# Refining a minibinder against glutathione-specific gamma-glutamylcyclotransferase

The target is glutathione-specific gamma-glutamylcyclotransferase, an enzyme that breaks down glutathione. The site is built largely from loops, with contributions from helices and strands, and the binder is a helical miniprotein of 63 residues.

Target sequence: MTQHFFGYGSLVNRATHSYPDAQAATLKGWRRTWIHTNTHPQSFLSVIRDPDCTIAGLVAHVPNGDWAALDTREIGYARHLDQAALGQTPHPIQVYAVPPKNRAASDPHPILLSYIDVVIQGFLAEYGPQGAVDFFDTTTGWHTPILNDRDAPIYPRAQLLTAEETALVDESLREIGARIIR

Starting binder sequence: MTAEEFIKRVKKLKTKEEAVELLKEFIKEDPGEFNNLNIEELDVPEDVKKGFYEYLLKISGRV

A model of the two together, with the target as the first chain:
């Protein structure tokens, strides 16, 4: 009866949810990557098994095992129990990932910049500037174009960023050679 | 309900608003079954599909 999740994207940003007992944590055995999914007309941040990889994120409690609200928020993902995490965290954890059957080989849909903004604000808060920069180096799939939707954010949990936060995102995207479209 | 049941029921609905309400019920009741649904393949009007995607955009956290 697991009651904890590991978030690795917007769930790292505590402004997007109120789950208690939240703590920064790493998870071995998974690689964070952009995935094209068959269930939505958008690119999703997800994870795949990679025994040589460790990713940073946030572990938090789901009170009373009441997963209904989080499962709805994370529609298009499935929960995966990571029992091996027990030796590295005090709890077994649930990890949301796009089911393999729904992973598309290619997808015309871009990544949302408003979503990246939220994720990086969260990593900055939990891990500081170097941890926010490390998100880019530990995430794959950056060949997918990024839609600059900042003037009218499409991501429903979009956050107001400071000029420093915005500059960090923009510089990091420039450094990896990301393609920004309008 | 299952994805098959959703597909059968949504075809009988008259309005986009009714269809979106059924999708909300489907997701709330059985979010795992949503992964068995292919919205692009649904035999419903395009404005209904757009309504579905609008709702999904509103709720989707993208972990």
């Amino acid at each position: 009866m697991t009651q904890h999740f590991f978030g690795y994207g917007s769930l790292v940003n505590r402004a997007t949810h109120s789950y208690p007992d939240a703590q920064a944590a790493t998870l071995k055995g998974w690689r964070r990557t952009w995935i094209h999914t068959n269930t939505h007309p958008q690119s999703f941040l997800s994870v795949i098994r990679d025994p040589d990889c460790t990713i940073a994120g946030l572990v938090a409690h789901v009170p009373n095992g009441d997963w209904a609200a989080l499962d709805t928020r994370e529609i298009g993902y499935a929960r995966h129990l990571d029992q091996a995490a027990l030796g590295q965290t005090p709890h077994p954890i649930q990890v949301y990932a796009v089911p393999p059957k729904n992973r598309a080989a290619s997808d015309p849909h871009p990544i949302l910049l408003s979503y990246i903004d939220v994720v990086i604000q969260g990593f900055l808060a939990e891990y500081g500037p170097q941890g926010a920069v490390d998100f880019f180096d530990t995430t794959t799939g950056w060949h997918t174009p990024i839609l600059n939707d900042r003037d009218a954010p499409i991501y429903p949990r979009a956050q107001l960023l400071t000029a420093e936060e915005t500059a960090l995102v923009d510089e990091s995207l420039r450094e990896i050679g990301a393609r920004i479209i309008r | 309900m299952t994805a098959e049941e959703f597909i059968k029921r949504v075809k009988k609905l008259k309005t986009k608003e009714e269809a979106v309400e059924l999708l909300k019920e489907f997701i709330k009741e059985d979010p795992g079954e949503f992964n068995n649904l292919n919205i692009e393949e649904l035999d419903v009007p395009e404005d209904v599909k757009k309504g579905f995607y609008e709702y999904l955009l509103k709720i989707s956290g993208r972990v």

Each mutant is made from the best design so far, called the parent sequence, and compared with it. All structures and outcomes come from computation, and none from experiment.

## 1. Y53T

Binder Y53, in helix 4, rests against target P41. With threonine in its place, the mutant ranks about the same, and the parent sequence is kept.

T53 still reaches P41, which suggests that this contact does not need an aromatic ring.

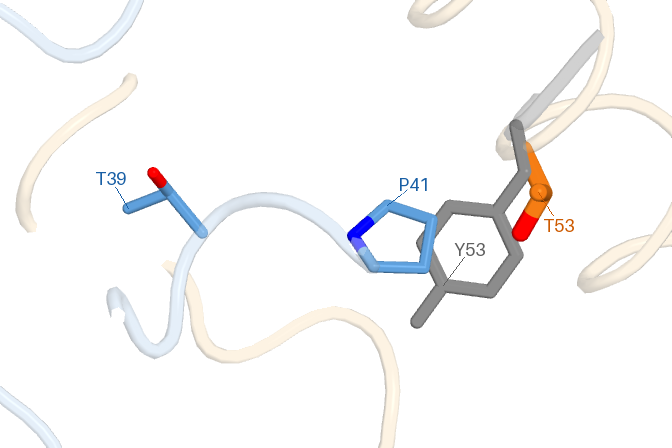
Y53T beside target T39 and P41, with the old side chain gray, the new one orange and target residues blue. Dashes in these pictures mark polar contacts in a single prediction; the text counts only contacts that most of the models share.

## 2. L57I

One turn along helix 4, binder L57 touches target Q42 and I154. The isoleucine mutant is predicted to bind better and becomes the parent sequence.

I57 keeps target Q42 and trades I154 for P41, while binder R62 gains packing against Q42. Leucine and isoleucine are the same size, so the likely cause is shape: a branch nearer the backbone may fit this target loop better.

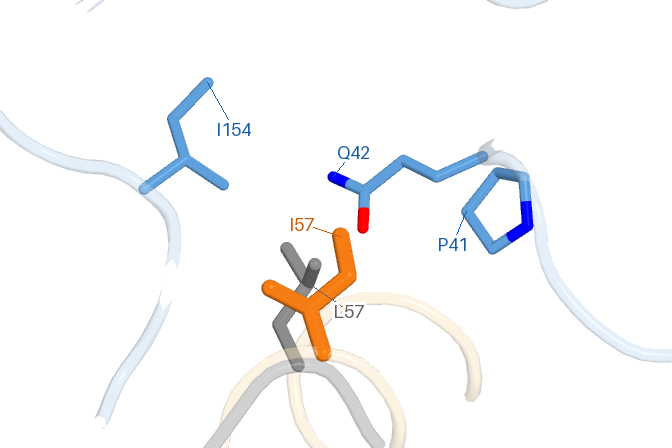
L57I with target P41, Q42 and I154.

## 3. I57W

Binder I57, now lying against target P41 and Q42, is replaced by tryptophan. This mutant scores below the parent sequence, so I57 stays.

W57 touches Q42 but loses P41. The broad, rigid ring probably cannot settle against the loop as isoleucine does.

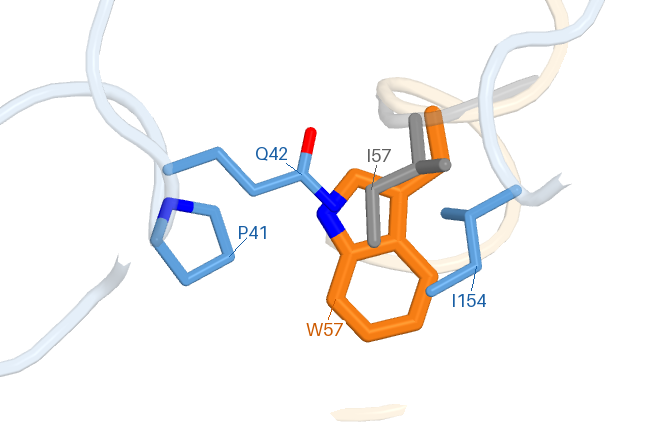
I57W with target P41, Q42 and I154.

## 4. N35S and R62L

Binder N35, in helix 3, touches target G76 and P99 and hydrogen bonds to the Y77 backbone and, through its own backbone, to N102. R62, in the binder's C-terminal tail, lies against target Q42, F44, Y115 and Y155, with side-chain hydrogen bonds to Q42 and the S43 backbone. The double mutant ranks far worse and is dropped.

S35 keeps only the backbone bond to N102. L62 preserves the packing but cannot form side-chain hydrogen bonds. Either loss could matter, and this mutant cannot separate them.

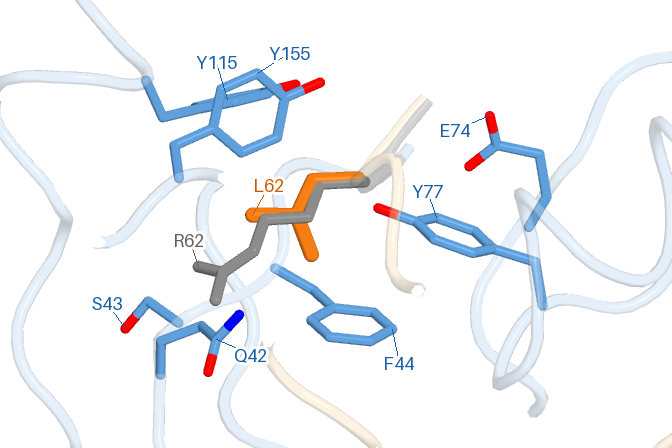
R62L among target Q42, S43, F44, Y115 and Y155.

## 5. V63D

The binder's terminal V63 sits among target Y8, E74, Y77 and Y96, and its backbone hydrogen bonds to G9, S10, L11 and E74. Predicted affinity is lower with aspartate, and valine is retained.

D63 adds side-chain hydrogen bonds to the backbone of target Y8, G9 and L11, but gives up packing against E74, Y77 and Y96. The new bonds may not repay the cost of burying a negative charge near target E74.

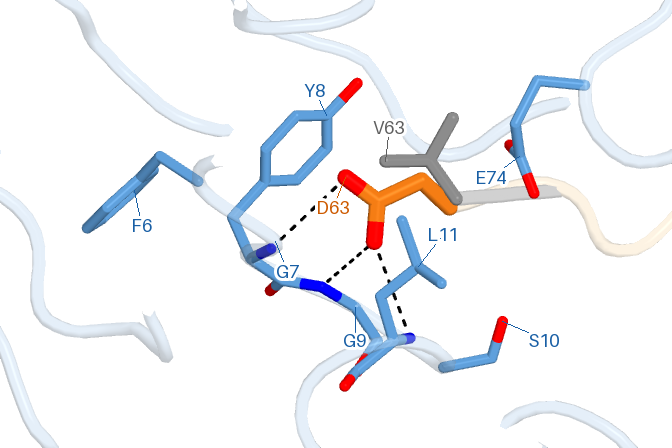
V63D beside target G7, Y8, G9, S10, L11 and E74.

## 6. P31L and S60D

Binder P31, in helix 3, contacts target D71, while the backbone of binder S60, in the tail, hydrogen bonds to target R157. The calculation strongly disfavors this pair, and neither replacement is kept.

No reliable bound arrangement emerges, so contacts cannot explain the result. Losing proline might alter helix 3, or the site might reject the added charge.

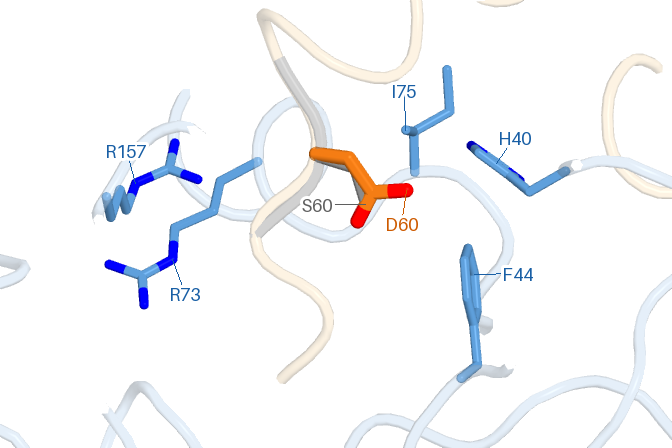
S60D with target H40, F44, R73, I75 and R157.

## 7. I59G

Binder I59, at the end of helix 4, meets target I75 and makes a backbone hydrogen bond to target R157. The glycine mutant scores far below the parent sequence and is discarded.

G59 only grazes target R73, P156 and R157. Removing the side chain sacrifices the hydrophobic contact with I75, and glycine may also loosen the helix that positions the tail.

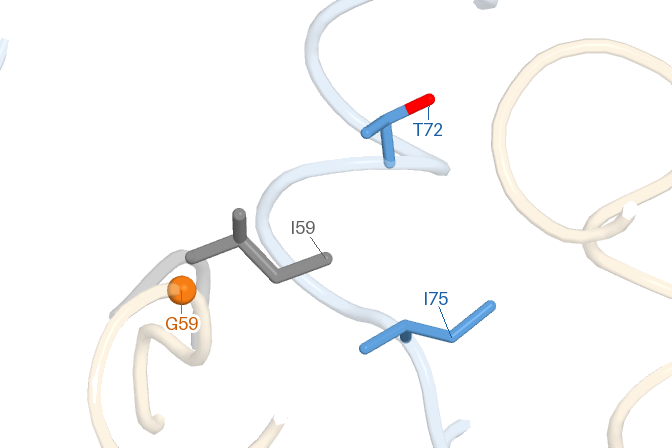
I59G near target T72 and I75.

## 8. I57V and I59K

Both replacements fall in helix 4, where binder I57 touches target P41 and Q42 and binder I59 touches target I75. The mutant is predicted to bind worse, so both isoleucines remain.

V57 keeps the same partners, whereas K59 loses I75 and the backbone bond to target R157. Position 59 is the likelier cause, since lysine is a poor match for a hydrophobic neighbor, but valine may contribute too.

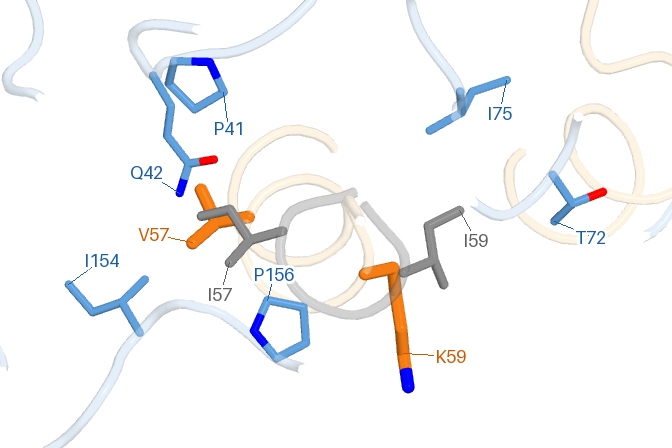
I57V and I59K with target P41, Q42, T72, I75, I154 and P156.

## 9. R62N

Binder R62 hydrogen bonds to target Q42 and S43 and leans on the aromatic F44, Y115 and Y155. Asparagine leaves predicted affinity essentially unchanged, and the parent sequence keeps arginine.

N62 loses S43 and Y155 but preserves the Q42 bond, the contacts with F44 and Y115, and its backbone bonds to target E74 and Y115. Arginine's length and positive charge therefore appear dispensable.

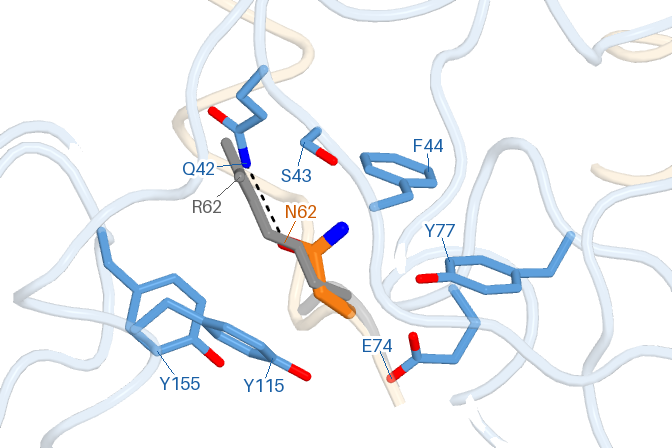
R62N among target Q42, S43, F44, E74, Y115 and Y155.

## 10. G61L

Binder G61, in the tail, uses its backbone to hydrogen bond with target S10, R73 and Y155. Leucine ranks better here and enters the parent sequence.

L61 keeps those bonds and adds side-chain contacts with target R73, Y155, P156 and R157. This extra packing plausibly outweighs the hydrogen bonds lost from binder I59 to target R157 and from binder R62 to target Q42.

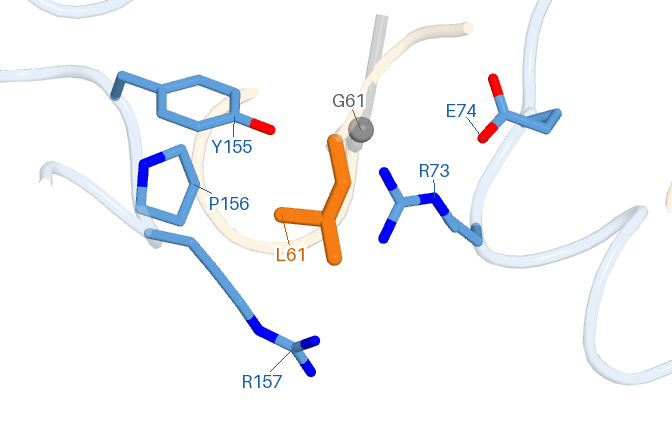
G61L with target R73, Y155, P156 and R157.

## 11. F34I and L61G

Binder F34, in helix 3, touches target T39, H40, I75 and G76, and binder L61 lies against target R73, Y155, P156 and R157. The double mutant scores above the parent sequence and takes its place.

I34 touches just T39 and I75, and G61 keeps only its backbone bonds. Binder N35 now nestles against target K101 and N102, bonding to N102 through its side chain.

Because position 61 is glycine again, this design differs from the lower-ranked mutant 2 only by F34I, so that replacement helps in this background. The smaller side chain may let helix 3 seat better. Whether removing L61 helps at all is not established.

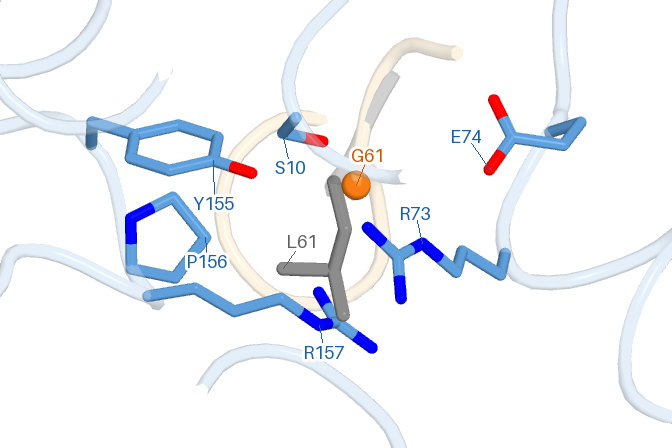
L61G with target S10, R73, Y155, P156 and R157.

## 12. S60R

In the current parent sequence, binder S60 hydrogen bonds to target H40. Predicted affinity is far lower with arginine, so serine stays.

R60 lies against target H40 and F44 and makes a backbone bond to R157, but the H40 hydrogen bond is gone. Binder I34 also loses target T39, and binder N35 loses packing with target G76 and K101. The long side chain may shift the whole binder.

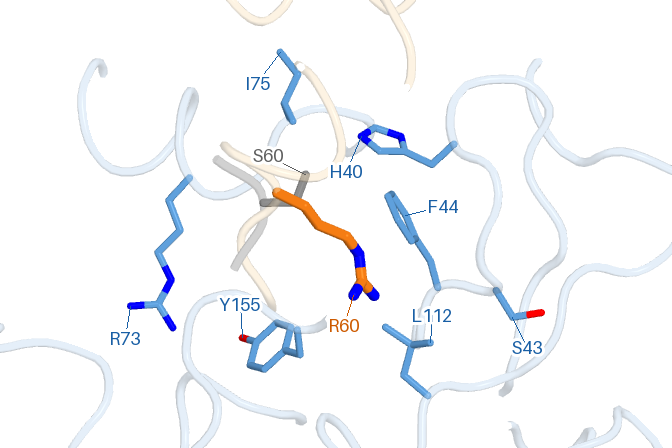
S60R with target H40, S43, F44, R73 and I75.

## 13. I27W and R62E

Binder I27, in helix 2, contacts target I75. Binder R62 touches target F44 and Y115, hydrogen bonds to Q42, and makes backbone bonds to S10, E74 and Y115. Together the replacements rank far worse, and both are dropped.

The model cannot place this binder with confidence. Tryptophan could crowd I75, or glutamate could be repelled by E74, but there are no contacts to support either idea.

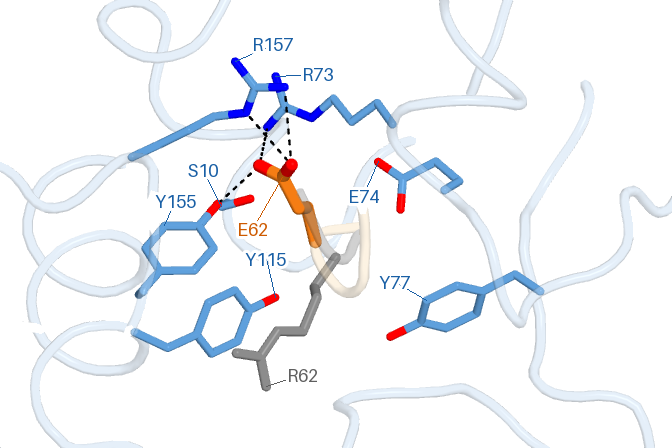
R62E with target S10, E74, Y77, Y115 and Y155.

## 14. N35D

Binder N35 fits against target G76, P99, K101 and N102, hydrogen bonding to N102 and the Y77 backbone. Aspartate is heavily disfavored by the calculation and is not adopted.

D35 retains only a contact with K101. The two side chains are similar in shape, but aspartate is charged and cannot donate a hydrogen bond, so the neutral amide seems to be what matters.

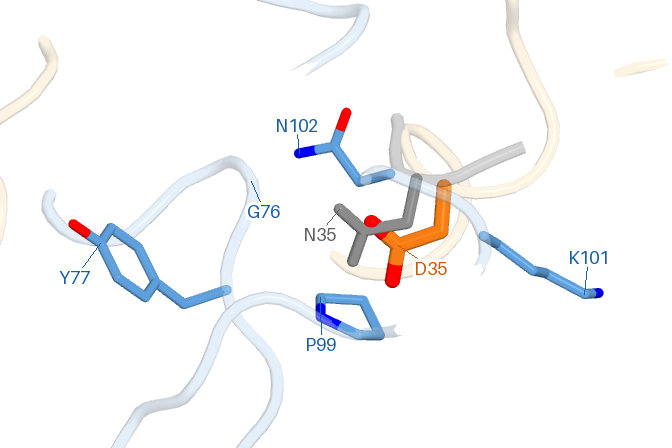
N35D with target G76, Y77, P99, K101 and N102.

## 15. I57M

Methionine replaces binder I57, the partner of target P41 and Q42. The mutant is predicted to bind far worse, leaving the parent sequence unchanged.

M57 touches the same residues, so local contacts do not explain the drop. Farther away, binder I34 loses target T39, and binder N35 loses packing with target K101 and N102. A flexible side chain may seat the binder differently.

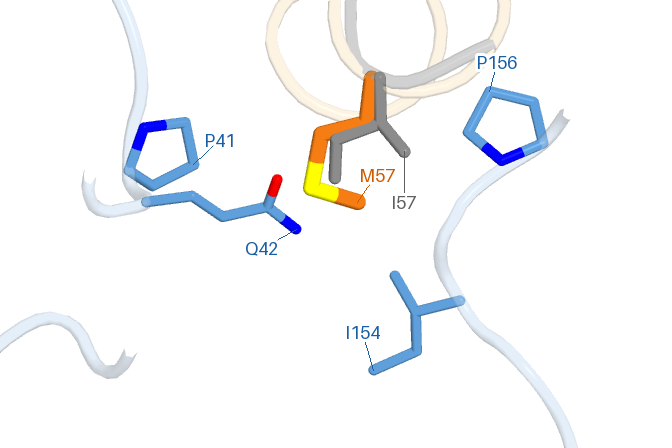
I57M with target P41, Q42, I154 and P156.

## 16. I57L

This replacement returns binder I57, still against target P41 and Q42, to the original leucine. It scores far below the parent sequence and is not kept.

L57 reaches both partners, yet binder I34 loses target T39, and binder N35 loses target G76 and K101. Taken with mutant 2, this suggests that isoleucine's particular shape matters, perhaps by influencing how helix 3 meets the target.

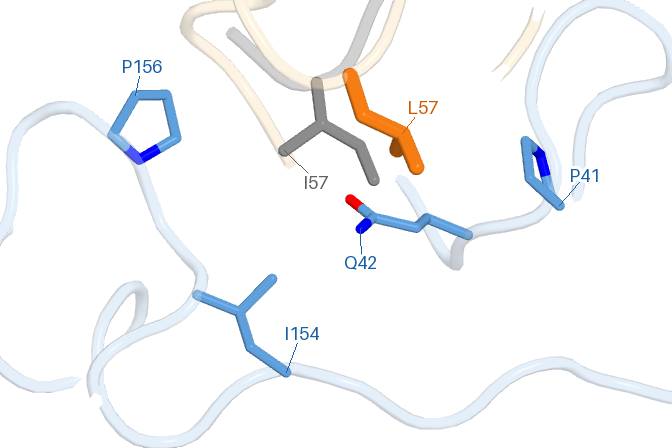
I57L with target P41, Q42, I154 and P156.

## The resulting design

The best design is mutant 11, which differs from the start by F34I and L57I. It ranks far better than the starting binder, and its interface is predicted with confidence.

Final binder sequence: MTAEEFIKRVKKLKTKEEAVELLKEFIKEDPGEINNLNIEELDVPEDVKKGFYEYLIKISGRV

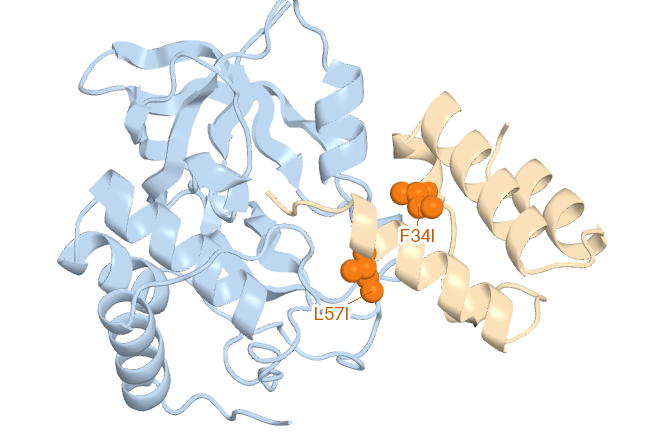
The final complex, with the target pale blue, the binder pale orange and the side chains changed by F34I and L57I as orange spheres.

## What this target wants from a binder

The predictions favor a tail, binder positions 61 to 63, whose backbone hydrogen bonds to target Y8 through L11, R73, E74, Y115 and Y155. In that tail, position 61 accepts glycine or leucine, with leucine ahead in the direct comparison. Position 62 accepts arginine or asparagine, and valine is preferred to aspartate at 63. Just before these, a small serine at 60 can bond to target H40.

On the binder's helices, the calculations favor hydrophobic side chains around target I75, supplied by I27, I34, L56 and I59. They also prefer asparagine's neutral amide at 35, facing target Y77 and N102, and isoleucine at 57, facing target P41 and Q42. Binder position 53 tolerates tyrosine or threonine.

The predictions argue against aspartate at binder position 35 or 63, glycine at 59, arginine at 60, and leucine, methionine or tryptophan at 57. The pairs N35S/R62L, P31L/S60D, I57V/I59K and I27W/R62E are also disfavored, though the effect of each member alone is unknown.